# Minibinder variants against a CdiI immunity protein

The target is a CdiI immunity protein domain-containing protein from the Vibrio harveyi group.

Target sequence, possibly a single domain: MTLKHPYSEVDFNVTAAFCLGGFNIYDREESLGEYLDQFDPNDYEQLSILLDERLFESRMKNGYLPEHKKVIMNVLKEALIDEDYDFEAILQDDDDHYFCLPWDWIIENPRGFFEFVYLKMYEKWAELIVADGLTVTKPEEISSIANN

Starting binder: QSRFFNFEGIMQLLEEFDSIKDVEKKLDEVLPAGVIVRIRPSPSGDPNRRLIEVLDENENLLASKEITVREAQ

Backbone model:
């Protein structure tokens, strides 16, 4: 498959960390960072508001197709079913790769954070993905913590 | 139908700004989630210019543009 980034000729190759892009404050510490520091990412009502703003309601209306959404959900699903996947590692600051989360954010349950993100992706995207003739895994089928 | 207008076309919306904070706000309005934005000194050495780079998670360059920031220092 040669799926491309929206508005680009670059191949769409993403990881479970995709959802963190909207929270990356590298080089935007005094604007986006100050804004995001007002929120508690461990409060899932607040996190839901931020995900709506930074992930689902992209300000660019970026043209993510159902195929993109499927890929994003699938890479996150693959990480969630892997009981050895290290979600804490992908949350760490990485100056060499231009990544950092807001300084005041301490995510207490990394795996639970990404499970919540998958739940929200399913809520927002599942019907669109299925309407396009694609399949998507239900959250209850990948709740690895409960079964392992 | 082609689903891409390249990032260069989107970057044309960036011209002049009063401050880095204004640049960041505009970038948030026009760029998709899941990209890395890097704001670098201009290669020209002009202290009122910045090089904006947009990268994917694998650090592939999606777009770049030099812009003017009046209060960059």
């Amino acid at each position: 498959m040669t799926l491309k980034h929206p508005y680009s000729e670059v191949d769409f190759n993403v990881t479970a960390a995709f959802c963190l892009g909207g929270f990356n404050i590298y080089d935007r510490e005094e604007s986006l960072g100050e804004y995001l520091d007002q929120f508690d990412p461990n409060d899932y009502e607040q996190l839901s508001i931020l995900l709506d703003e930074r992930l689902f309601e992209s300000r660019m209306k970026n043209g993510y197709l159902p195929e993109h959404k499927k890929v994003i959900m699938n890479v996150l699903k693959e990480a969630l079913i892997d009981e050895d996947y290290d979600f804490e590692a992908i949350l760490q600051d990485d100056d060499d790769h231009y990544f950092c989360l807001p300084w005041d954010w301490i995510i207490e349950n990394p795996r639970g954070f990404f499970e919540f993100v998958y739940l929200k992706m399913y809520e927002k995207w599942a019907e669109l993905i299925v309407a396009d003739g694609l399949t998507v895994t239900k959250p209850e089928e990948i709740s690895s913590i409960a079964n392992n | 139908q082609s689903r891409f207008f390249n990032f260069e076309g989107i970057m044309q919306l960036l011209e002049e700004f009063d401050s880095i904070k204004d640049v960041e706000k505009k970038l948030d309005e026009v760029l998709p989630a899941g990209v890395i934005v890097r704001i670098r000194p201009s290669p020209s050495g002009d202290p009122n210019r910045r090089l904006i780079e947009v990268l994917d998670e694998n650090e592939n360059l999606l777009a770049s543009k030099e812009i003017t920031v009046r209060e960059a220092q």

All structures here are predicted, and every shift in binding is a computer model's judgement of those structures, not a measurement.

## The third strand, N-terminal loop and second helix

Leu62Asp reduces predicted binding relative to the starting binder, which serves as the first template. Leu62, on the binder's third strand, rests against the target's His5 and Val10, whereas the aspartate variant has no reliably placed complex. A short, charged side chain is probably a poor substitute in this nonpolar contact.

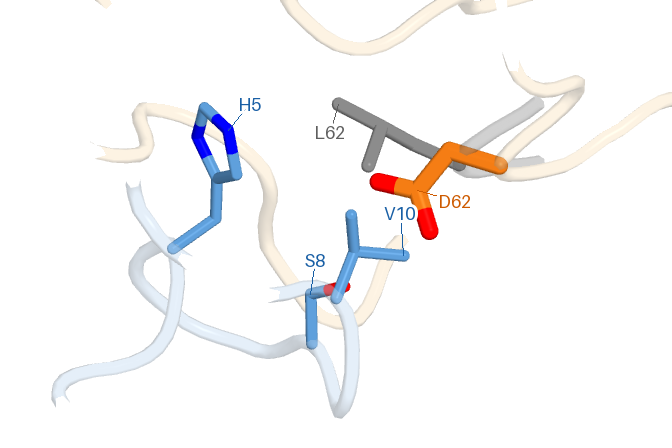
Leu62Asp near target His5, Ser8 and Val10, with the old side chain in gray, the new one in orange and target residues in blue. The close-ups each come from a single predicted structure, whose polar contacts are dashed; the text goes by what most predictions agree on, which may be fewer bonds.

Phe4Val together with Lys21Ala ranks lower. In the template, Phe4 in the N-terminal loop lies against target Glu9, and Lys21 on the second helix only grazes target Glu30 and Ser31. Both replacements are smaller, but the variant docks too uncertainly to show which matters.

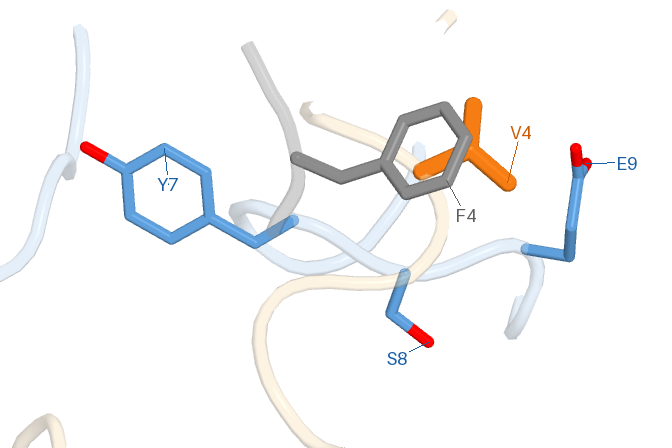
Phe4Val beside target Tyr7, Ser8 and Glu9.

With Asp28Glu and Glu29Asn, predicted affinity is lower. On the second helix, the binder's Asp28 forms salt bridges with target Arg28 and Arg54, while its Glu29 just brushes target Arg59. No dependable pose emerges for the variant. Lengthening one acid and neutralizing the other could each upset the match to these arginines.

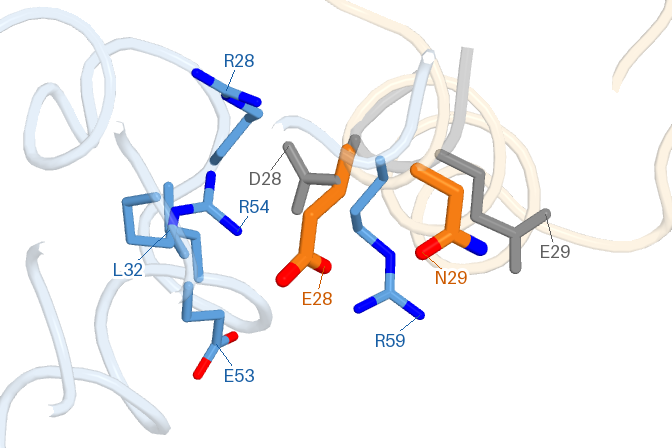
Asp28Glu and Glu29Asn with target Arg28, Arg54 and Arg59.

## The end of the second helix and the following loop

Combining Glu29Asp with Pro32Arg reduces predicted binding. The binder's Glu29 is marginal to the interface, but Pro32, in the loop after the helix, sits against target Tyr64. Arginine would loosen that loop and bring positive charge toward a basic patch. This is only a possibility, since the changes come together and the variant's placement is uncertain.

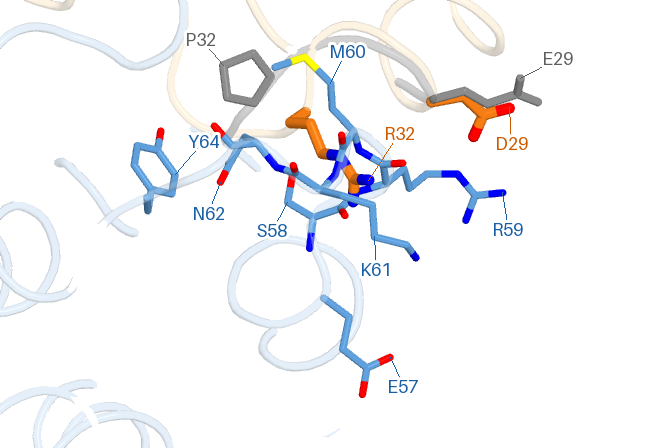
Pro32Arg and Glu29Asp near target Arg59, Lys61 and Tyr64.

Ala33Met ranks below the template. The binder's Ala33 nestles against target Leu55 and hydrogen bonds through its backbone to target Tyr64. With methionine the model finds no convincing arrangement, perhaps because a loop that approaches so closely has little room for a long side chain.

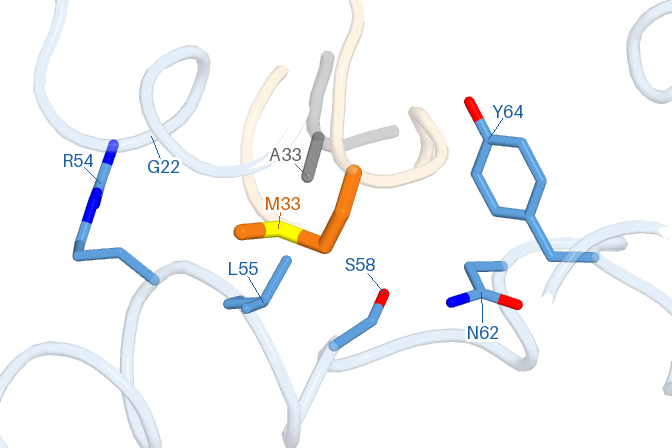
Ala33Met among target Arg54, Leu55, Ser58 and Tyr64.

Predicted affinity is also lower for Val30Ile. Val30, on the binder's second helix, has no consistent contact with the target, and the isoleucine variant cannot be docked with confidence. The contacts offer no explanation.

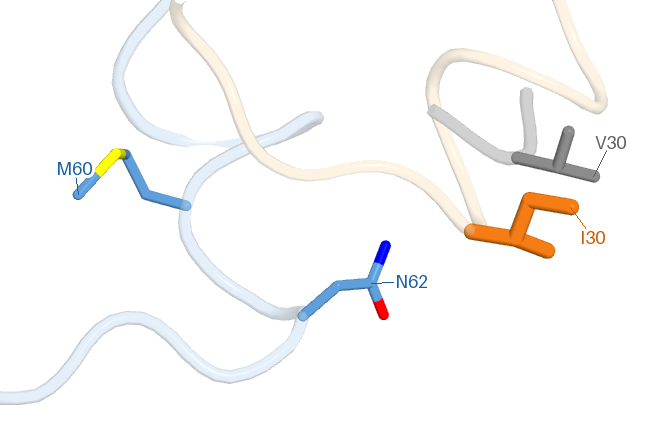
Val30Ile with target Met60 and Asn62.

## The second helix, residue 57 and the N-terminus

Glu24Gln paired with Glu57Phe improves predicted binding, and this variant becomes the template. Binder Glu24 lies against target Arg28 and hydrogen bonds to Ser31. Gln24 still touches both, and adds packing on target Asp27 and hydrogen bonds to the backbone of Asp27 and Glu30. An amide plausibly suits this acidic loop because it can donate hydrogen bonds and carries no negative charge.

In the loop after the binder's second strand, Phe57 gives up the glutamate's contacts with target Val14 and Thr15 to rest on Ala17 and Gly21. Elsewhere, binder Asp28 reaches target Leu32 and Arg59, binder Ile39 meets target Asp27, and binder Phe7 and Ile10 leave target Tyr7. The gain cannot be assigned to either change alone.

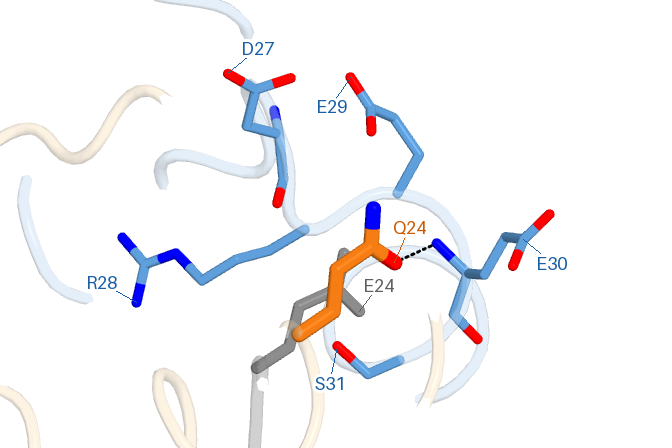
Glu24Gln beside the target segment from Asp27 to Ser31.

Arg3Glu ranks higher and is carried forward. Neither residue makes a lasting target contact from this spot in the N-terminal loop, and the variant even loses hydrogen bonds from binder Asp56 to target His5 and from binder Asn58 to target Asn13. The contacts do not account for the improvement.

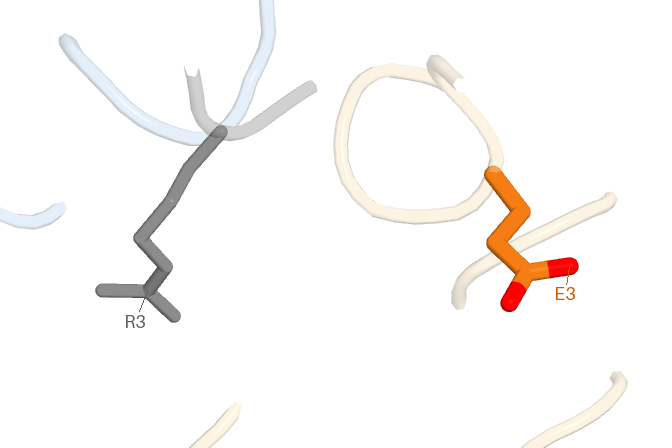
Arg3Glu, with no target residue close enough to be drawn.

Phe57Glu, which restores the original residue, gives much higher predicted affinity and sets the new template. Phe57 by now rests on target Phe18 and Gly21. The glutamate still touches Phe18, but also packs against and hydrogen bonds to target His5 and forms a salt bridge with target Arg59, polar interactions that phenylalanine cannot supply.

The binder shifts as well. Its Ala33 settles against target Arg54 and gains a backbone hydrogen bond to Ser58, its Gln24 gains one to target Ser31, and its Leu62 leaves target Val10. Glu57 thus has different partners than it had at the start. In hindsight, Gln24 is the likelier source of the earlier pair's gain.

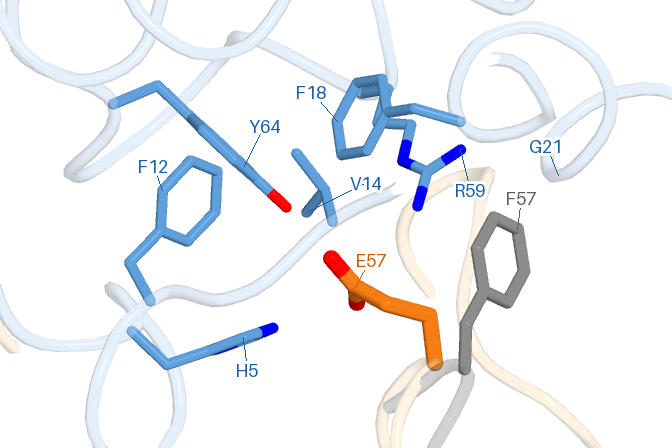
Phe57Glu surrounded by target His5, Phe18, Gly21 and Arg59.

## Around the target's Asp27 and Tyr98

Gln24Glu with Glu59Gly ranks far lower. The template's Gln24 hydrogen bonds along the target backbone at Asp27, Glu29, Glu30 and Ser31. Glutamate keeps only part of this network and puts its charge close to target Glu29. In the loop before the third strand, binder Glu59 hydrogen bonds to target His97 and lies against His97 and Tyr98, all of which glycine forfeits. Binder Phe5 and Asp28 also lose hold of target Asn62 and Leu32, respectively. Either change could be costly.

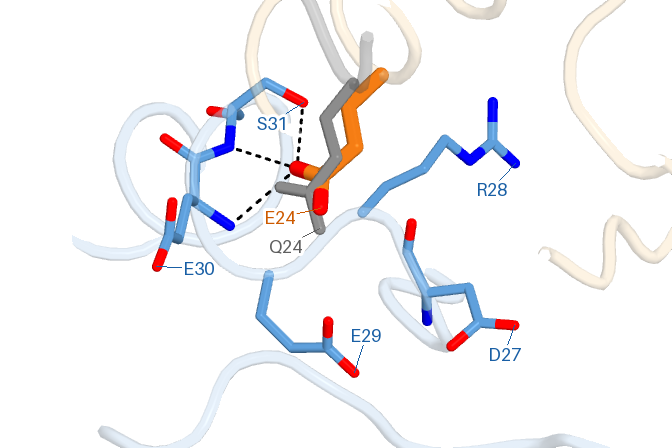
Gln24Glu next to target Asp27, Arg28, Glu29, Glu30 and Ser31.

Glu59Val on its own sharply reduces predicted binding. Valine still touches target His97 and Tyr98 but cannot make the hydrogen bond to His97. The binder moves, regaining the contact between its Leu62 and target Val10 while losing hydrogen bonds from Gln24 to target Ser31 and from Ala33 to target Ser58. A short, branched side chain may fit here only at the expense of the wider pose.

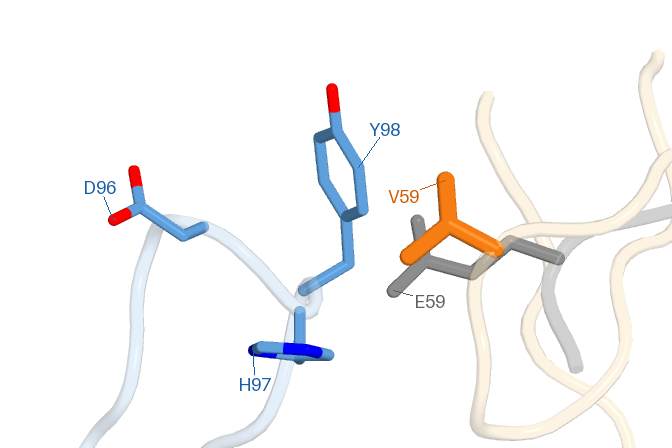
Glu59Val facing target Asp96, His97 and Tyr98.

For Ile39His, predicted affinity is much lower. Ile39, on the binder's first strand, packs against target Asp27 and makes a backbone hydrogen bond to it, while histidine scarcely reaches that residue. Binder Gln24 also loses contacts with target Asp27, Glu30 and Ser31. Isoleucine favors strand geometry and may hold this part of the binder in position against the target loop.

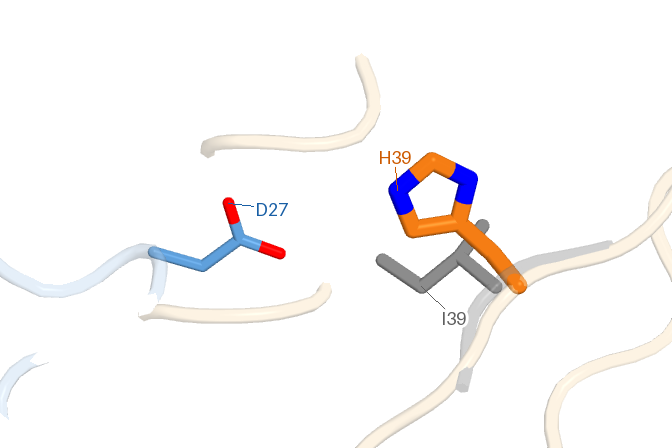
Ile39His beside target Asp27.

## The second helix and the strands

Lys21His plus Leu62Ile leaves predicted binding essentially unchanged, so the template stays. Histidine keeps the lysine's packing on target Glu30 but not its salt bridge with Glu34, and Ile62 rests on target Tyr7 just as Leu62 now does. Binder Gln24 loses hydrogen bonds to target Glu30 and Ser31. Unless the changes offset each other, neither these bonds nor the salt bridge seems indispensable.

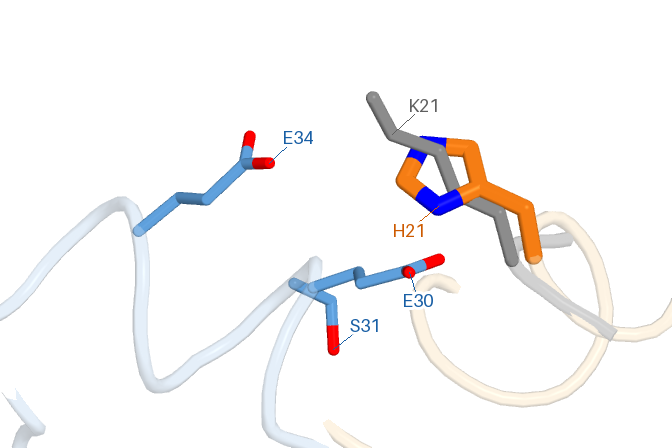
Lys21His near target Glu30, Ser31 and Glu34.

Asp28Gln with Val37Ile ranks far below the template. Binder Asp28 forms a salt bridge with target Arg28, hydrogen bonds to Ser31 and the Leu32 backbone, and packs on Leu32. Val37, on the first strand, leans on the same arginine. The variant has no trustworthy pose. Loss of the charge pair is a likely cause, although crowding by isoleucine could contribute.

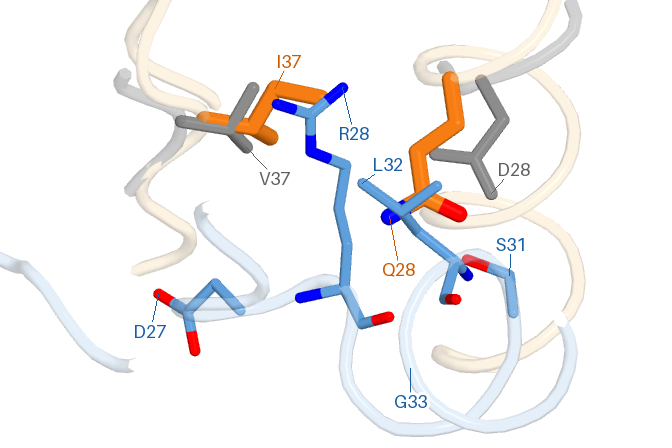
Asp28Gln and Val37Ile around target Arg28, Ser31 and Leu32.

Lys21Gly reduces predicted binding. Glycine loses the salt bridge with target Glu34 and hardly touches Glu30. Since the histidine variant holds its rank without that bridge, the cost more likely comes from lost packing or from glycine's tendency to destabilize a helix.

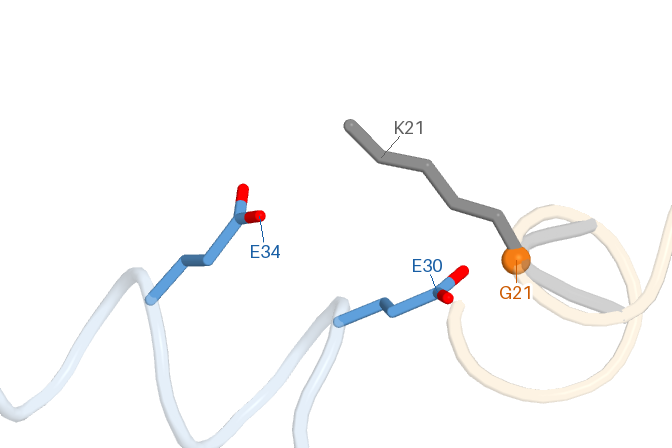
Lys21Gly with target Glu30 and Glu34.

## The loops, first strand and first helix

Glu59Phe ranks about level with the template and is not adopted. The ring packs on target His97 and Tyr98 without the glutamate's hydrogen bond. That bond therefore cannot by itself explain the valine result. Reach seems to matter more, as glutamate and phenylalanine both extend farther than valine or glycine.

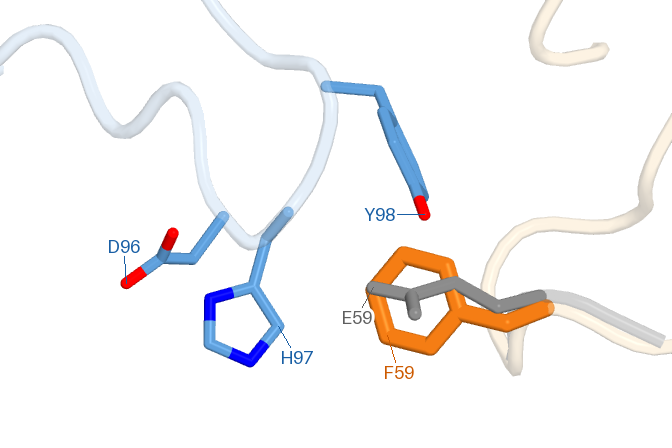
Glu59Phe alongside target Asp96, His97 and Tyr98.

Predicted affinity falls with Ala33Arg. The binder's alanine fits against target Arg54, Ser58 and Arg59, with its backbone hydrogen bond to Ser58, whereas arginine keeps only the Arg54 contact. Binder Glu57 loses its salt bridge with target Arg59, and binder Phe5 moves from target Asn62 to Met60. As with methionine, bulk is the probable problem, here perhaps compounded by charge repulsion.

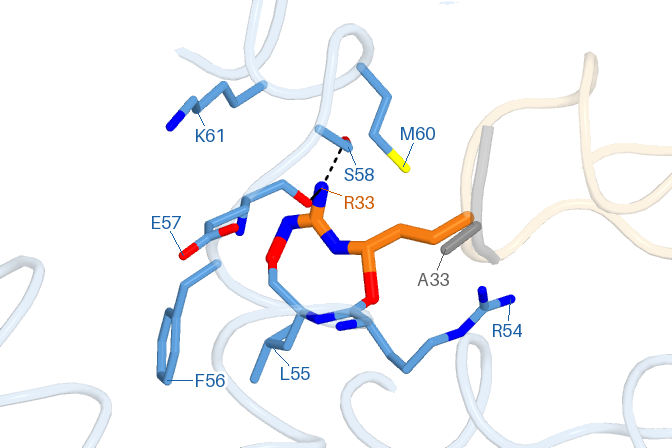
Ala33Arg near target Arg54, Leu55 and Ser58.

Arg38Asn ranks lower. From the binder's first strand, Arg38 both lies against target Tyr98 and hydrogen bonds to it. Asparagine keeps some packing but appears too short to make the bond.

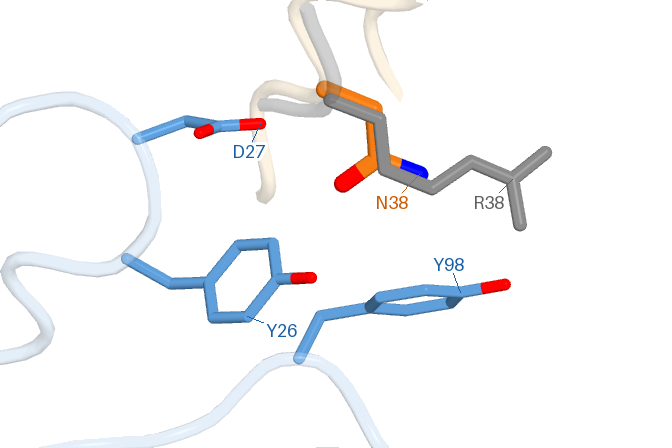
Arg38Asn with target Tyr26, Asp27 and Tyr98.

With Phe7Trp, predicted binding is reduced. Phe7, on the binder's first helix, rests against target Tyr7, while tryptophan contacts target Met60 instead. The larger ring may not fit beside the tyrosine, and its new contact apparently does not compensate.

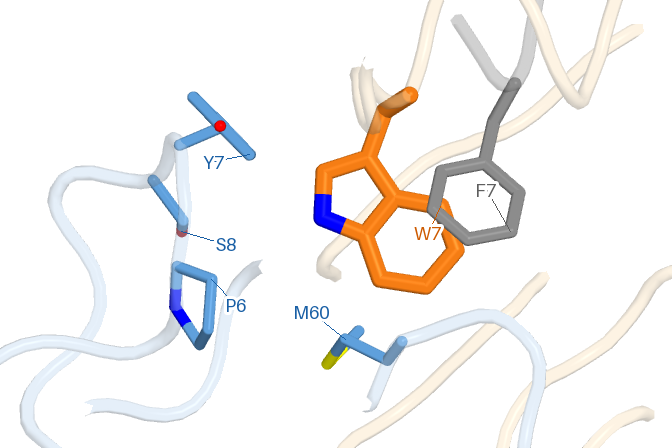
Phe7Trp among target Pro6, Tyr7, Ser8 and Met60.

## The whole interface

The best design is the template left by Phe57Glu. It differs from the starting binder only by Arg3Glu and Glu24Gln, yet ranks far higher and has a confidently predicted interface.

Final binder: QSEFFNFEGIMQLLEEFDSIKDVQKKLDEVLPAGVIVRIRPSPSGDPNRRLIEVLDENENLLASKEITVREAQ

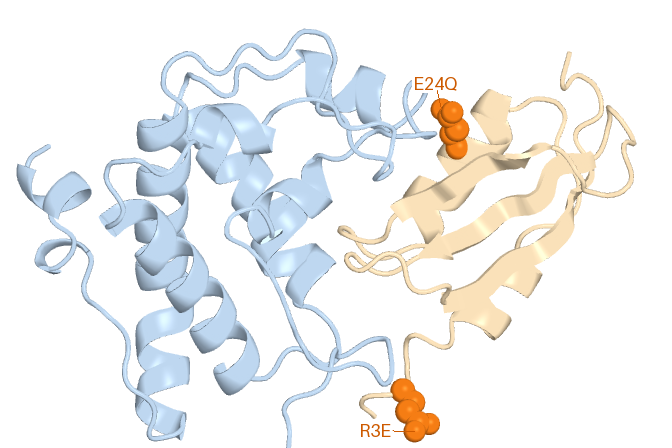
The final complex, with the target in pale blue, the binder in pale orange and the side chains that differ from the start as orange spheres.

Along the target segment from Asp27 to Leu32, the predictions favor a neutral hydrogen bond donor, glutamine, at binder position 24, and aspartate at 28 to pair with target Arg28. Both preferences rest on variants with paired changes. Isoleucine at binder position 39 supports the contact with target Asp27, and position 21 appears to need enough side chain to reach target Glu30, as lysine and histidine do.

Near target Arg54, Ser58 and Arg59, the model prefers a small alanine at binder position 33, and at 57 a glutamate that links Arg59 and His5. Target His97 and Tyr98 are best served by glutamate or phenylalanine at binder position 59, with arginine at 38 bonding to the tyrosine. Target Tyr7 suits phenylalanine at binder position 7 and leucine or isoleucine at 62. Glutamate is favored over arginine at position 3, for no evident structural reason.

The predictions argue against bulk at binder position 33, tryptophan at 7, glycine at 21, asparagine at 38, histidine at 39, phenylalanine at 57, short side chains at 59 and aspartate at 62.